Target, a bHLH domain-containing protein from fabids: MNKATIIEDAITYIQELQQNVKLLSDQLLEMEGSSEEAVQTRSDDINAAEEMKQCGIMEDVQVTNIDRNKLWIKIILEKKRGRFTRLIEAMTYLGLELTDTNVATSKGAMLVSSCVEGSYGDTLTVEQTKDLLLEIIKSI

Starting nanobody (VHH): QVQLVESGGGLVQAEGSLRLSCLVSGDVSRILFLGWYRQAPGKQREFVARINFFSGPRYADSVRGRFTISKDNSKKTLYLQMGSLQPEDTAVYYCRLFSLRDYWGQGTQVTVSS

The two are predicted to dock like this:
């Protein structure tokens, strides 16, 4: 397989993941829309964990293989000050290289998606990386 | 090769104390977590205590105030000081080292009699 075909396959899969995120985001907006008339401008008084619980959002990690040494990750975690930075620091400390990183927030949650590969010949499996990321989010 | 060897388990009476040790041998870089887990007969393995790269010790609610985790980097050893032991603490205790790879020891038996 040449690079162009592998890149096209990865792009297609990333587009599918982005569509799934959009569908979930739309479902969250539909839940919010039913309370739109009662919406207060002071929703920032509600902590992130309470907002996530009210919307049925749980912390999660999804990992998908893009290429032999490249993985696509999606992490849903409670939004807390400094938590994104600690996540990136832990991943970098372990020798993971991140590219195309995107961050979105909604309903007290932070969605982080990225392409990830191991530095200097480290090979990462989907299951190993999912377990790694789950342990990281428990510790930050 | 990385190996984790637990020691210090044994039989102790209720309200007694034990100190578990876990010797880390071999080369492992970028340790994210070191911790202790336990598994009682017929039950799933459960978290006990952990030290990670970013923060101080964390404990399961069931052992908070009774157990103390610590490490000695020069000796490459993780410790679990267990005090006020109860029969419910009876289990095989496992050392865990988490990095890019997940390492577990073979376990050491702790038995607390009434």
């Amino acid at each position: 397989m040449n690079k162009a075909t592998i890149i096209e396959d990865a792009i297609t899969y990333i587009q599918e993941l982005q569509q799934n995120v959009k569908l979930l985001s739309d479902q969250l907006l539909e839940m919010e829309g039913s309370s739109e008339e009662a919406v207060q401008t002071r929703s920032d008084d509600i902590n992130a964990a309470e907002e996530m619980k009210q919307c049925g959002i749980m912390e999660d990690v999804q990992v998908t293989n893009i290429d032999r040494n490249k993985l696509w990750i999606k992490i849903i975690l409670e939004k807390k000050r400094g938590r994104f930075t600690r996540l990136i620091e832990a991943m970098t400390y372990l020798g993971l290289e991140l590219t195309d990183t995107n961050v979105a927030t909604s309903k007290g949650a932070m969605l982080v998606s990225s392409c990830v590969e191991g530095s200097y010949g480290d090979t990462l499996t989907v299951e190993q990386t999912k377990d790694l990321l789950l342990e990281i989010i428990k510790s930050i | 090769q990385v190996q984790l060897v637990e020691s210090g388990g044994g039989l102790v009476q209720a309200e007694g104390s034990l100190r578990l040790s876990c010797l880390v041998s071999g080369d492992v870089s970028r340790i994210l977590f070191l911790g202790w887990y336990r598994q009682a007969p017929g039950k799933q393995r459960e978290f006990v205590a952990r030290i990670n790269f970013f923060s101080g010790p964390r404990y399961a609610d069931s052992v908070r105030g009774r157990f103390t985790i610590s490490k000695d980097n020069s000796k490459k050893t993780l410790y679990l000081q267990m005090g006020s032991l109860q029969p419910e603490d009876t289990a095989v205790y496992y050392c865990r080292l988490f990095s890019l790879r997940d390492y577990w020891g073979q376990g050491t038996q702790v038995t607390v009699s009434s």

The site is largely helical. One target segment presents Arg86, Glu89, Ala90, Tyr93 and Leu94, another runs from Leu132 to Ile140, and a loop adds Tyr120 and Asp122. The nanobody engages this surface with all three CDRs, and its residues are numbered sequentially, not by an antibody scheme. All structures here are modelled, and every effect on binding is a prediction drawn from them.

## Mutant 1

The predicted consequence of Phe53Ile + Arg58Asn + Phe98Leu is stronger binding than the starting design. Ile53 in CDR2 still rests against target Tyr93, and Leu98 in CDR3 against target Leu132 and Glu135, so neither contact seems to need a ring. Binder position 58 makes no lasting contact in either form. Target Glu135 loses its packing with binder Phe33 and its salt bridge with binder Arg50, leaving the gain unexplained. This mutant becomes the baseline.

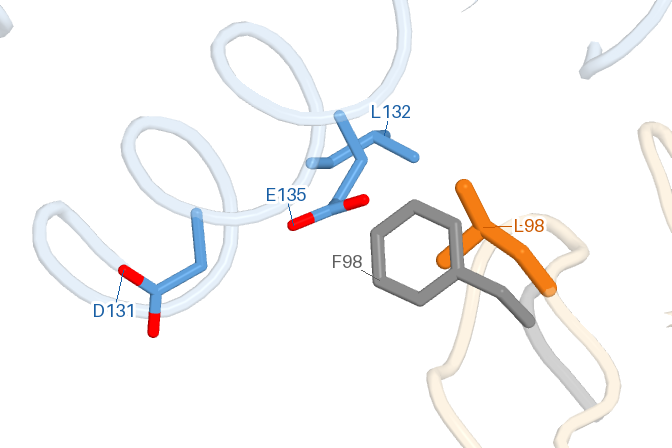
Phe98Leu beside target Asp131, Leu132 and Glu135, with the old side chain gray, the new one orange and target residues blue. In every panel, a dashed line is a polar contact in that particular model; some don't hold up in repeat predictions, and the text doesn't count them.

## Mutant 2

Introduced into the baseline, Arg30Ile + Phe54Trp + Arg96Gly produces a large loss in predicted binding. In the baseline, Arg30 in CDR1 lies against target Tyr93, Leu94 and Tyr120; Phe54 in CDR2 sits among target Arg86, Glu89, Ala90 and Ile140; and Arg96 in CDR3 pairs with target Glu135. Glycine cannot form that salt bridge and tryptophan may be too bulky, but the mutant yields no reliable complex to inspect.

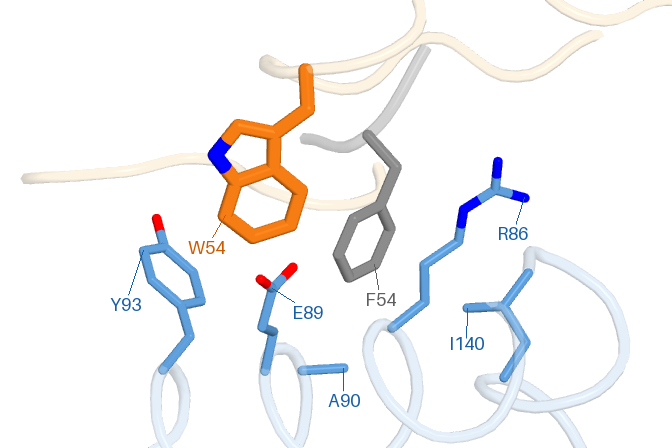
Phe54Trp overlaid on the baseline pose, with target Arg86, Glu89, Ala90, Tyr93 and Ile140.

## Mutant 3

Should Arg50Gln + Phe54Ser + Arg101Thr be made, recognition is expected to deteriorate sharply. No dependable binding mode emerges. Binder Arg50 and Arg101 only graze target Ser139 and Gln128 in the baseline, so removal of the well-packed Phe54 ring is the likeliest cause.

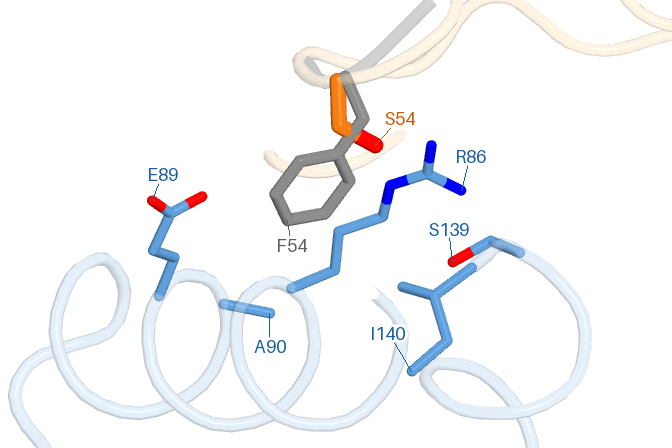
Phe54Ser overlaid on the baseline pose, with target Arg86, Glu89, Ala90, Ser139 and Ile140.

## Mutant 4

The computed consequence of Arg30Met + Ile53Glu + Phe54Asp is greatly weakened binding. The nanobody cannot be placed with confidence. Carboxylates replace the hydrophobic groups covering target Tyr93 and Ala90, which probably makes burial costly and may repel target Glu89.

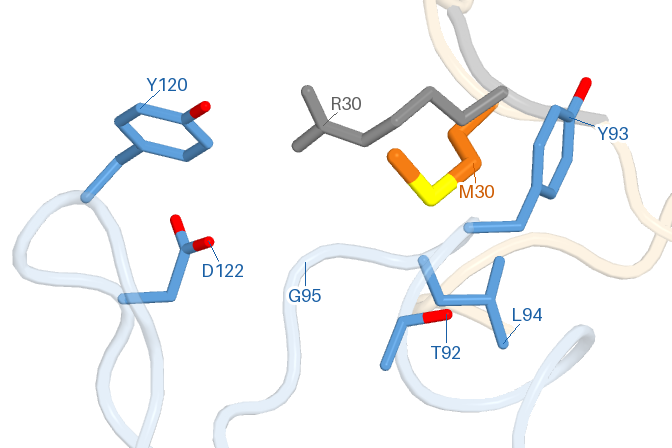
Arg30Met overlaid on the baseline pose, near target Tyr93, Leu94, Tyr120 and Asp122.

## Mutant 5

Introduced into the baseline, Ile31Pro + Leu32Phe + Arg50Ile produces a gain in predicted binding. The partners are unchanged: Pro31 keeps the backbone hydrogen bond to target Tyr93, Phe32 meets target Ala90, Leu94 and Ile136, and Ile50 brushes target Ser139. The ring may fill its hydrophobic patch better and proline may stiffen CDR1, although neither effect is isolated. All three mutations carry forward.

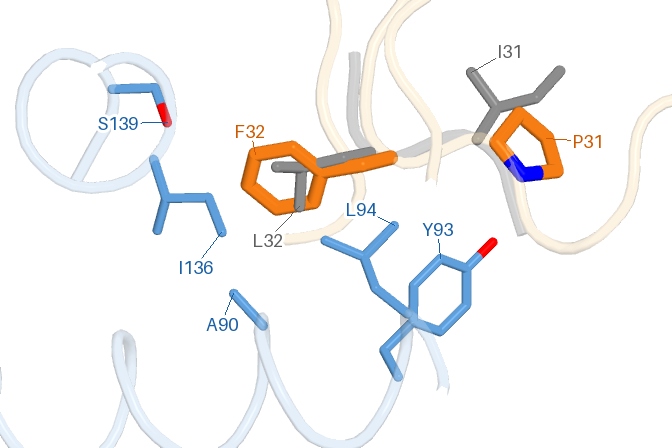
Leu32Phe and Ile31Pro with target Ala90, Tyr93, Leu94, Ile136 and Ser139.

## Mutant 6

Should Phe32Tyr + Leu98Gly + Leu100Thr be made, modelled recognition deteriorates severely. With no trustworthy pose, the reasons must be inferred from the baseline. Tyr32 would bring a hydroxyl to a nonpolar patch, Gly98 removes the side chain covering target Leu132, and Thr100 offers less hydrophobic surface to target Leu96 and Leu124.

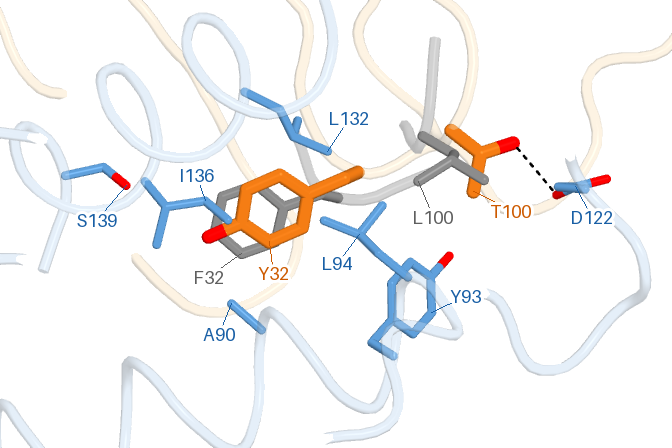
Phe32Tyr and Leu100Thr near target Ala90, Leu94, Asp122, Leu132 and Ile136.

## Mutant 7

The expected consequence of Phe54Asp + Ser99Ala + Leu100Ala is much weaker binding. The model finds no convincing complex. Binder Ser99 only skims target Leu94 and Leu132 in the baseline, so the loss more plausibly comes from stripping hydrophobic bulk from CDR2 and CDR3 together.

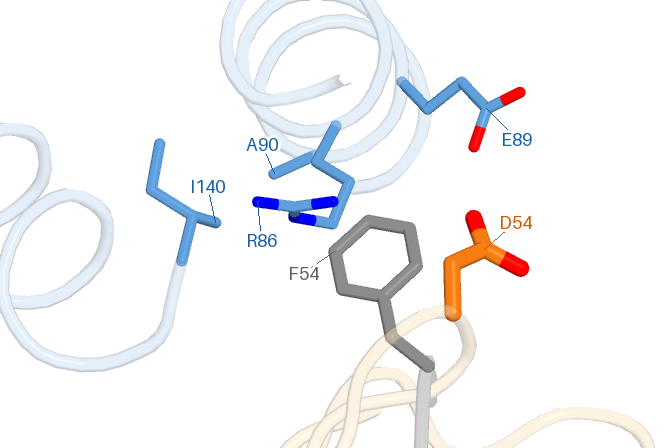
Phe54Asp with target Arg86, Glu89, Ala90 and Ile140.

## Mutant 8

Introduced into the baseline, Arg30Glu + Phe32Leu + Ser99Gly produces a steep loss in computed binding. Its placement is uncertain. Earlier designs accommodate Leu32, which directs suspicion toward a more flexible CDR3 or the charge reversal at binder position 30. Arginine there donates a hydrogen bond to the backbone of target Tyr93, which a carboxylate cannot replace.

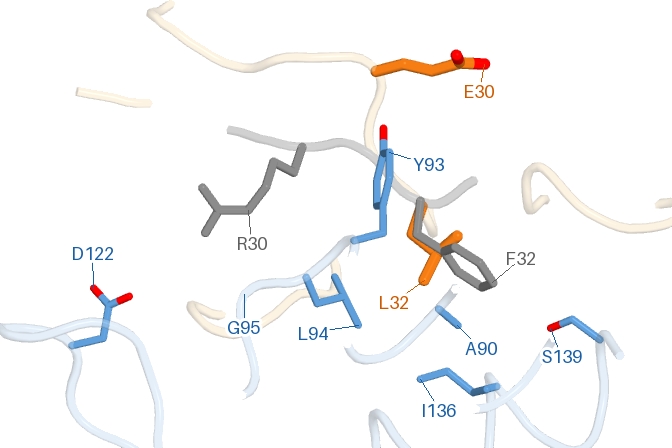
Phe32Leu and Arg30Glu near target Ala90, Tyr93, Leu94, Asp122 and Ile136.

## Mutant 9

Should Pro31Tyr + Arg96His + Leu100Met be made, recognition is predicted to deteriorate greatly. No well-defined interface results. Histidine, shorter and mostly neutral, is probably a poor substitute in the salt bridge to target Glu135, though the changes beside target Tyr93 and Asp122 may also contribute.

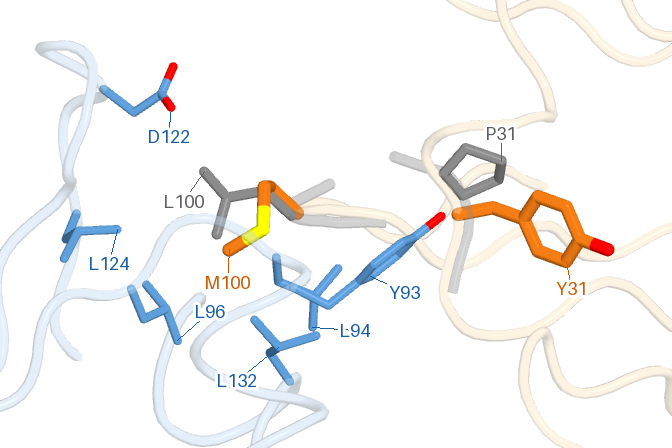
Leu100Met and Pro31Tyr overlaid on the baseline pose, near target Tyr93, Leu96, Asp122 and Leu124.

## Mutant 10

The modelled consequence of Arg30Tyr + Phe33Tyr + Arg96Lys is far weaker binding. The complex cannot be reliably built. Binder Phe33 has only a glancing contact with target Glu135 in the baseline, making the arginines stronger suspects. Lysine keeps the charge but has less reach, while tyrosine may not reproduce the bond to the backbone of target Tyr93.

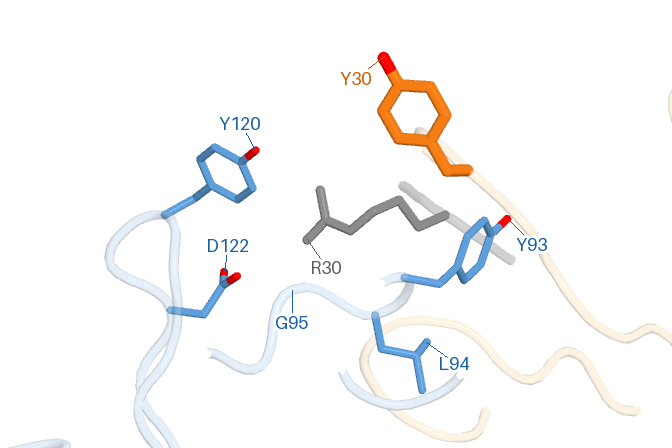
Arg30Tyr overlaid on the baseline pose, near target Tyr93, Leu94, Tyr120 and Asp122.

## Mutant 11

Introduced into the baseline, Arg30Asn + Leu100His produces a large predicted loss in binding. No credible pose is found. Asparagine may be too short to span target Tyr93 and Tyr120, and histidine too polar for target Leu96 and Leu124. Mutant 5 remains the baseline.

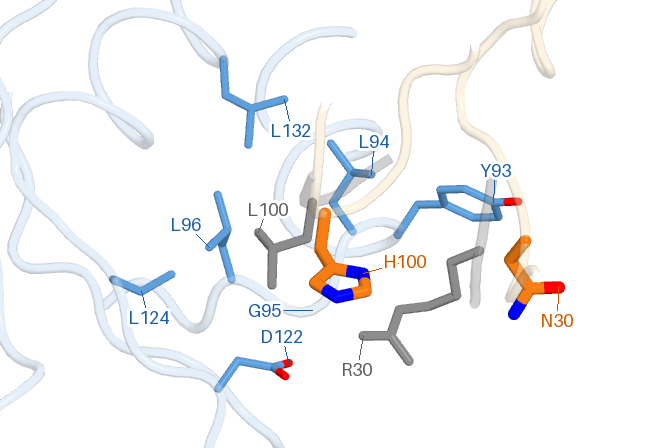
Arg30Asn and Leu100His overlaid on the baseline pose, near target Tyr93, Leu94, Leu96, Asp122 and Leu124.

## Mutant 12

Should Ile50Arg + Gly56Asp be made, recognition is expected to improve. Where isoleucine makes only a marginal contact, the restored Arg50 lies along target Lys138 and Ser139 and hydrogen-bonds to the Lys138 backbone. Asp56 gives a previously unengaged CDR2 position a salt bridge with target Arg86. Binder Phe33 and Asn52 also engage target Ser139, while binder Leu100 leaves target Leu96. The added polar bonds plausibly explain the gain, and both mutations enter the baseline.

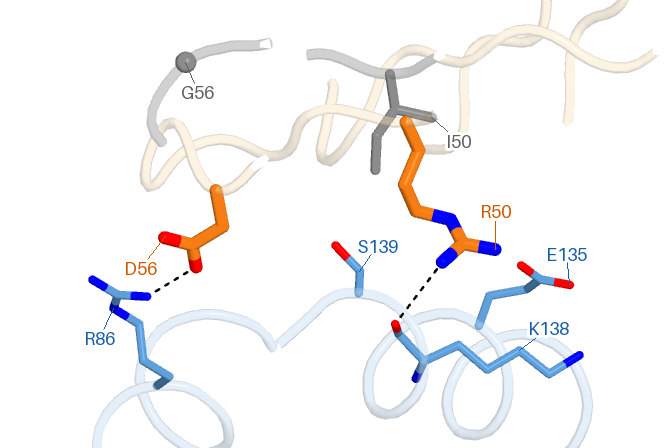
Ile50Arg and Gly56Asp with target Arg86, Glu135, Lys138 and Ser139.

## Mutant 13

The predicted consequence of Phe33Ser + Phe54Leu is weakened binding. Ser33 exchanges packing on target Ser139 for a hydrogen bond to Glu135. Leu54 makes a backbone hydrogen bond with target Arg86, but its packing shifts from target Arg86 and Glu89 toward Ile136 and Ser139. Binder Phe32 loses target Ala90, and binder Arg50 moves from target Lys138 to Glu135. The new bonds apparently do not repay the lost aromatic packing.

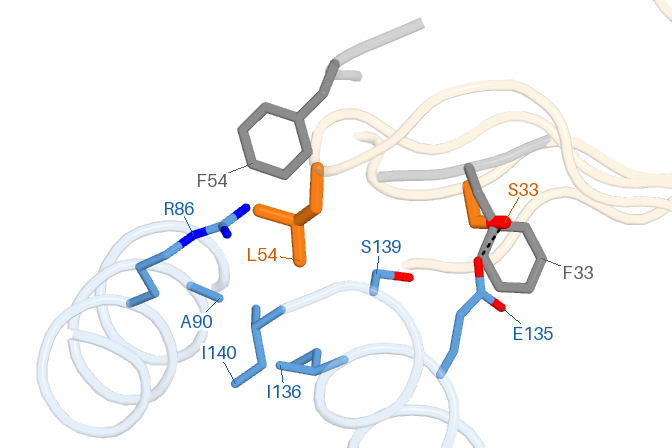
Phe54Leu and Phe33Ser, with the baseline overlaid on the new pose, near target Arg86, Ala90, Glu135 and Ser139.

## Mutant 14

Introduced into the baseline, Pro31Ala + Phe33Ile produces a loss in modelled binding. Ala31 lacks the backbone hydrogen bond to target Tyr93, while Ile33 touches target Glu135 as well as Ser139. Binder Arg50 again trades target Lys138 for Glu135, and binder Asn52 loses its bond to target Ser139. These missing hydrogen bonds may outweigh new packing by binder Phe32 and Leu100 on target Tyr93 and Leu96.

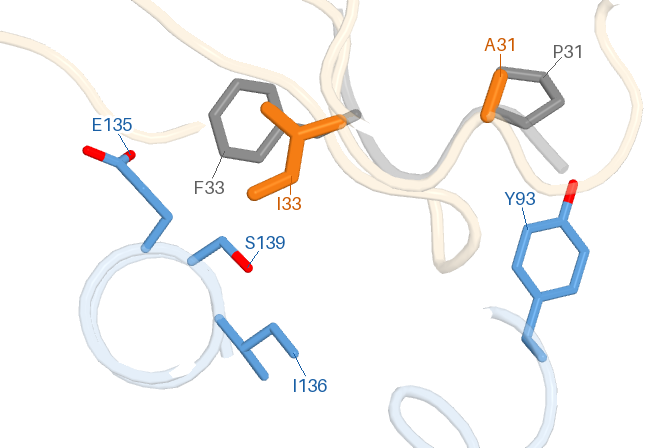
Phe33Ile and Pro31Ala with target Tyr93, Glu135, Ile136 and Ser139.

## Mutant 15

Should Asn58Leu + Leu100Val be made, recognition is predicted to deteriorate. Leu58 gives up asparagine's contact with target Ser139, and the shorter Val100 meets target Leu94 instead of Asp122. Binder Arg50 gains a hydrogen bond to target Ser139 but stops packing against Lys138, and binder Phe33 leaves target Ser139. Looser packing may account for the decline.

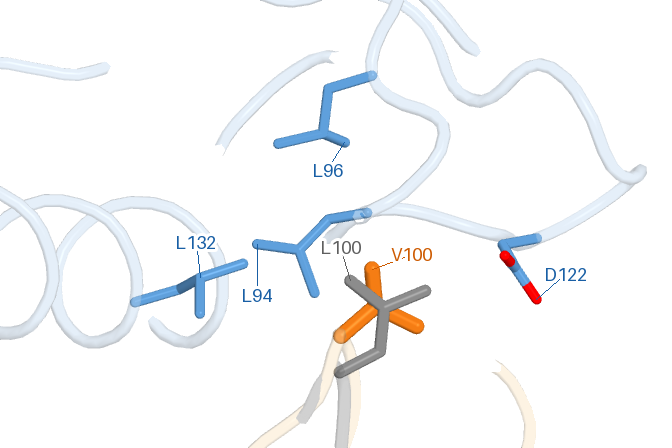
Leu100Val with target Leu94, Leu96, Asp122 and Leu132.

## The resulting design

Mutant 12 is the best overall, with predicted binding far stronger than at the start. It carries Ile31Pro + Leu32Phe + Phe53Ile + Gly56Asp + Arg58Asn + Phe98Leu.

Final sequence: QVQLVESGGGLVQAEGSLRLSCLVSGDVSRPFFLGWYRQAPGKQREFVARINIFSDPNYADSVRGRFTISKDNSKKTLYLQMGSLQPEDTAVYYCRLLSLRDYWGQGTQVTVSS

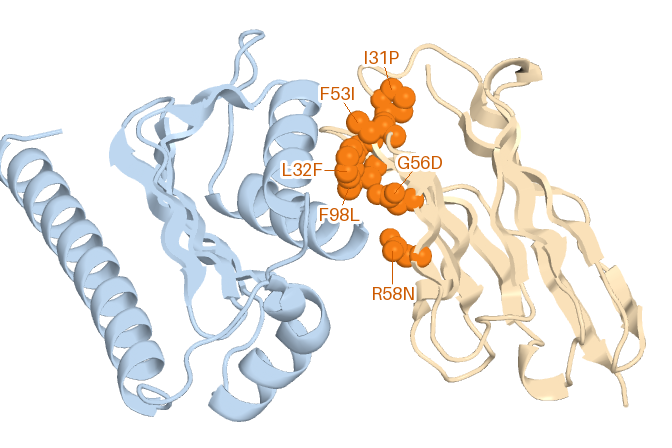
The whole final complex, with the target pale blue, the binder pale orange and side chains that differ from the start as orange spheres.

The predictions favor a hydrophobic centre bordered by complementary charges, although no mutation is tested alone. In the centre, the binder places Phe32 on target Ala90, Leu94 and Ile136, and Phe54 between target Arg86 and Ile140. Aliphatic side chains suffice at binder positions 53 and 98, with leucine preferred at 100. Around them, binder Arg30, Asp56 and Arg96 pair with target Asp122, Arg86 and Glu135, respectively. Binder Pro31, Arg50 and Asn52 add hydrogen bonds to target Tyr93, Lys138 and Ser139, supported by binder Phe33 and Asn58.

The predictions disfavor replacing binder Arg30, Phe54, Arg96 or Leu100: every mutant that does so fares worse, even with a similar side chain. They also argue against small or charged residues in the hydrophobic centre, and favor designs in which binder Arg50 faces target Lys138 rather than adding a second salt bridge to Glu135.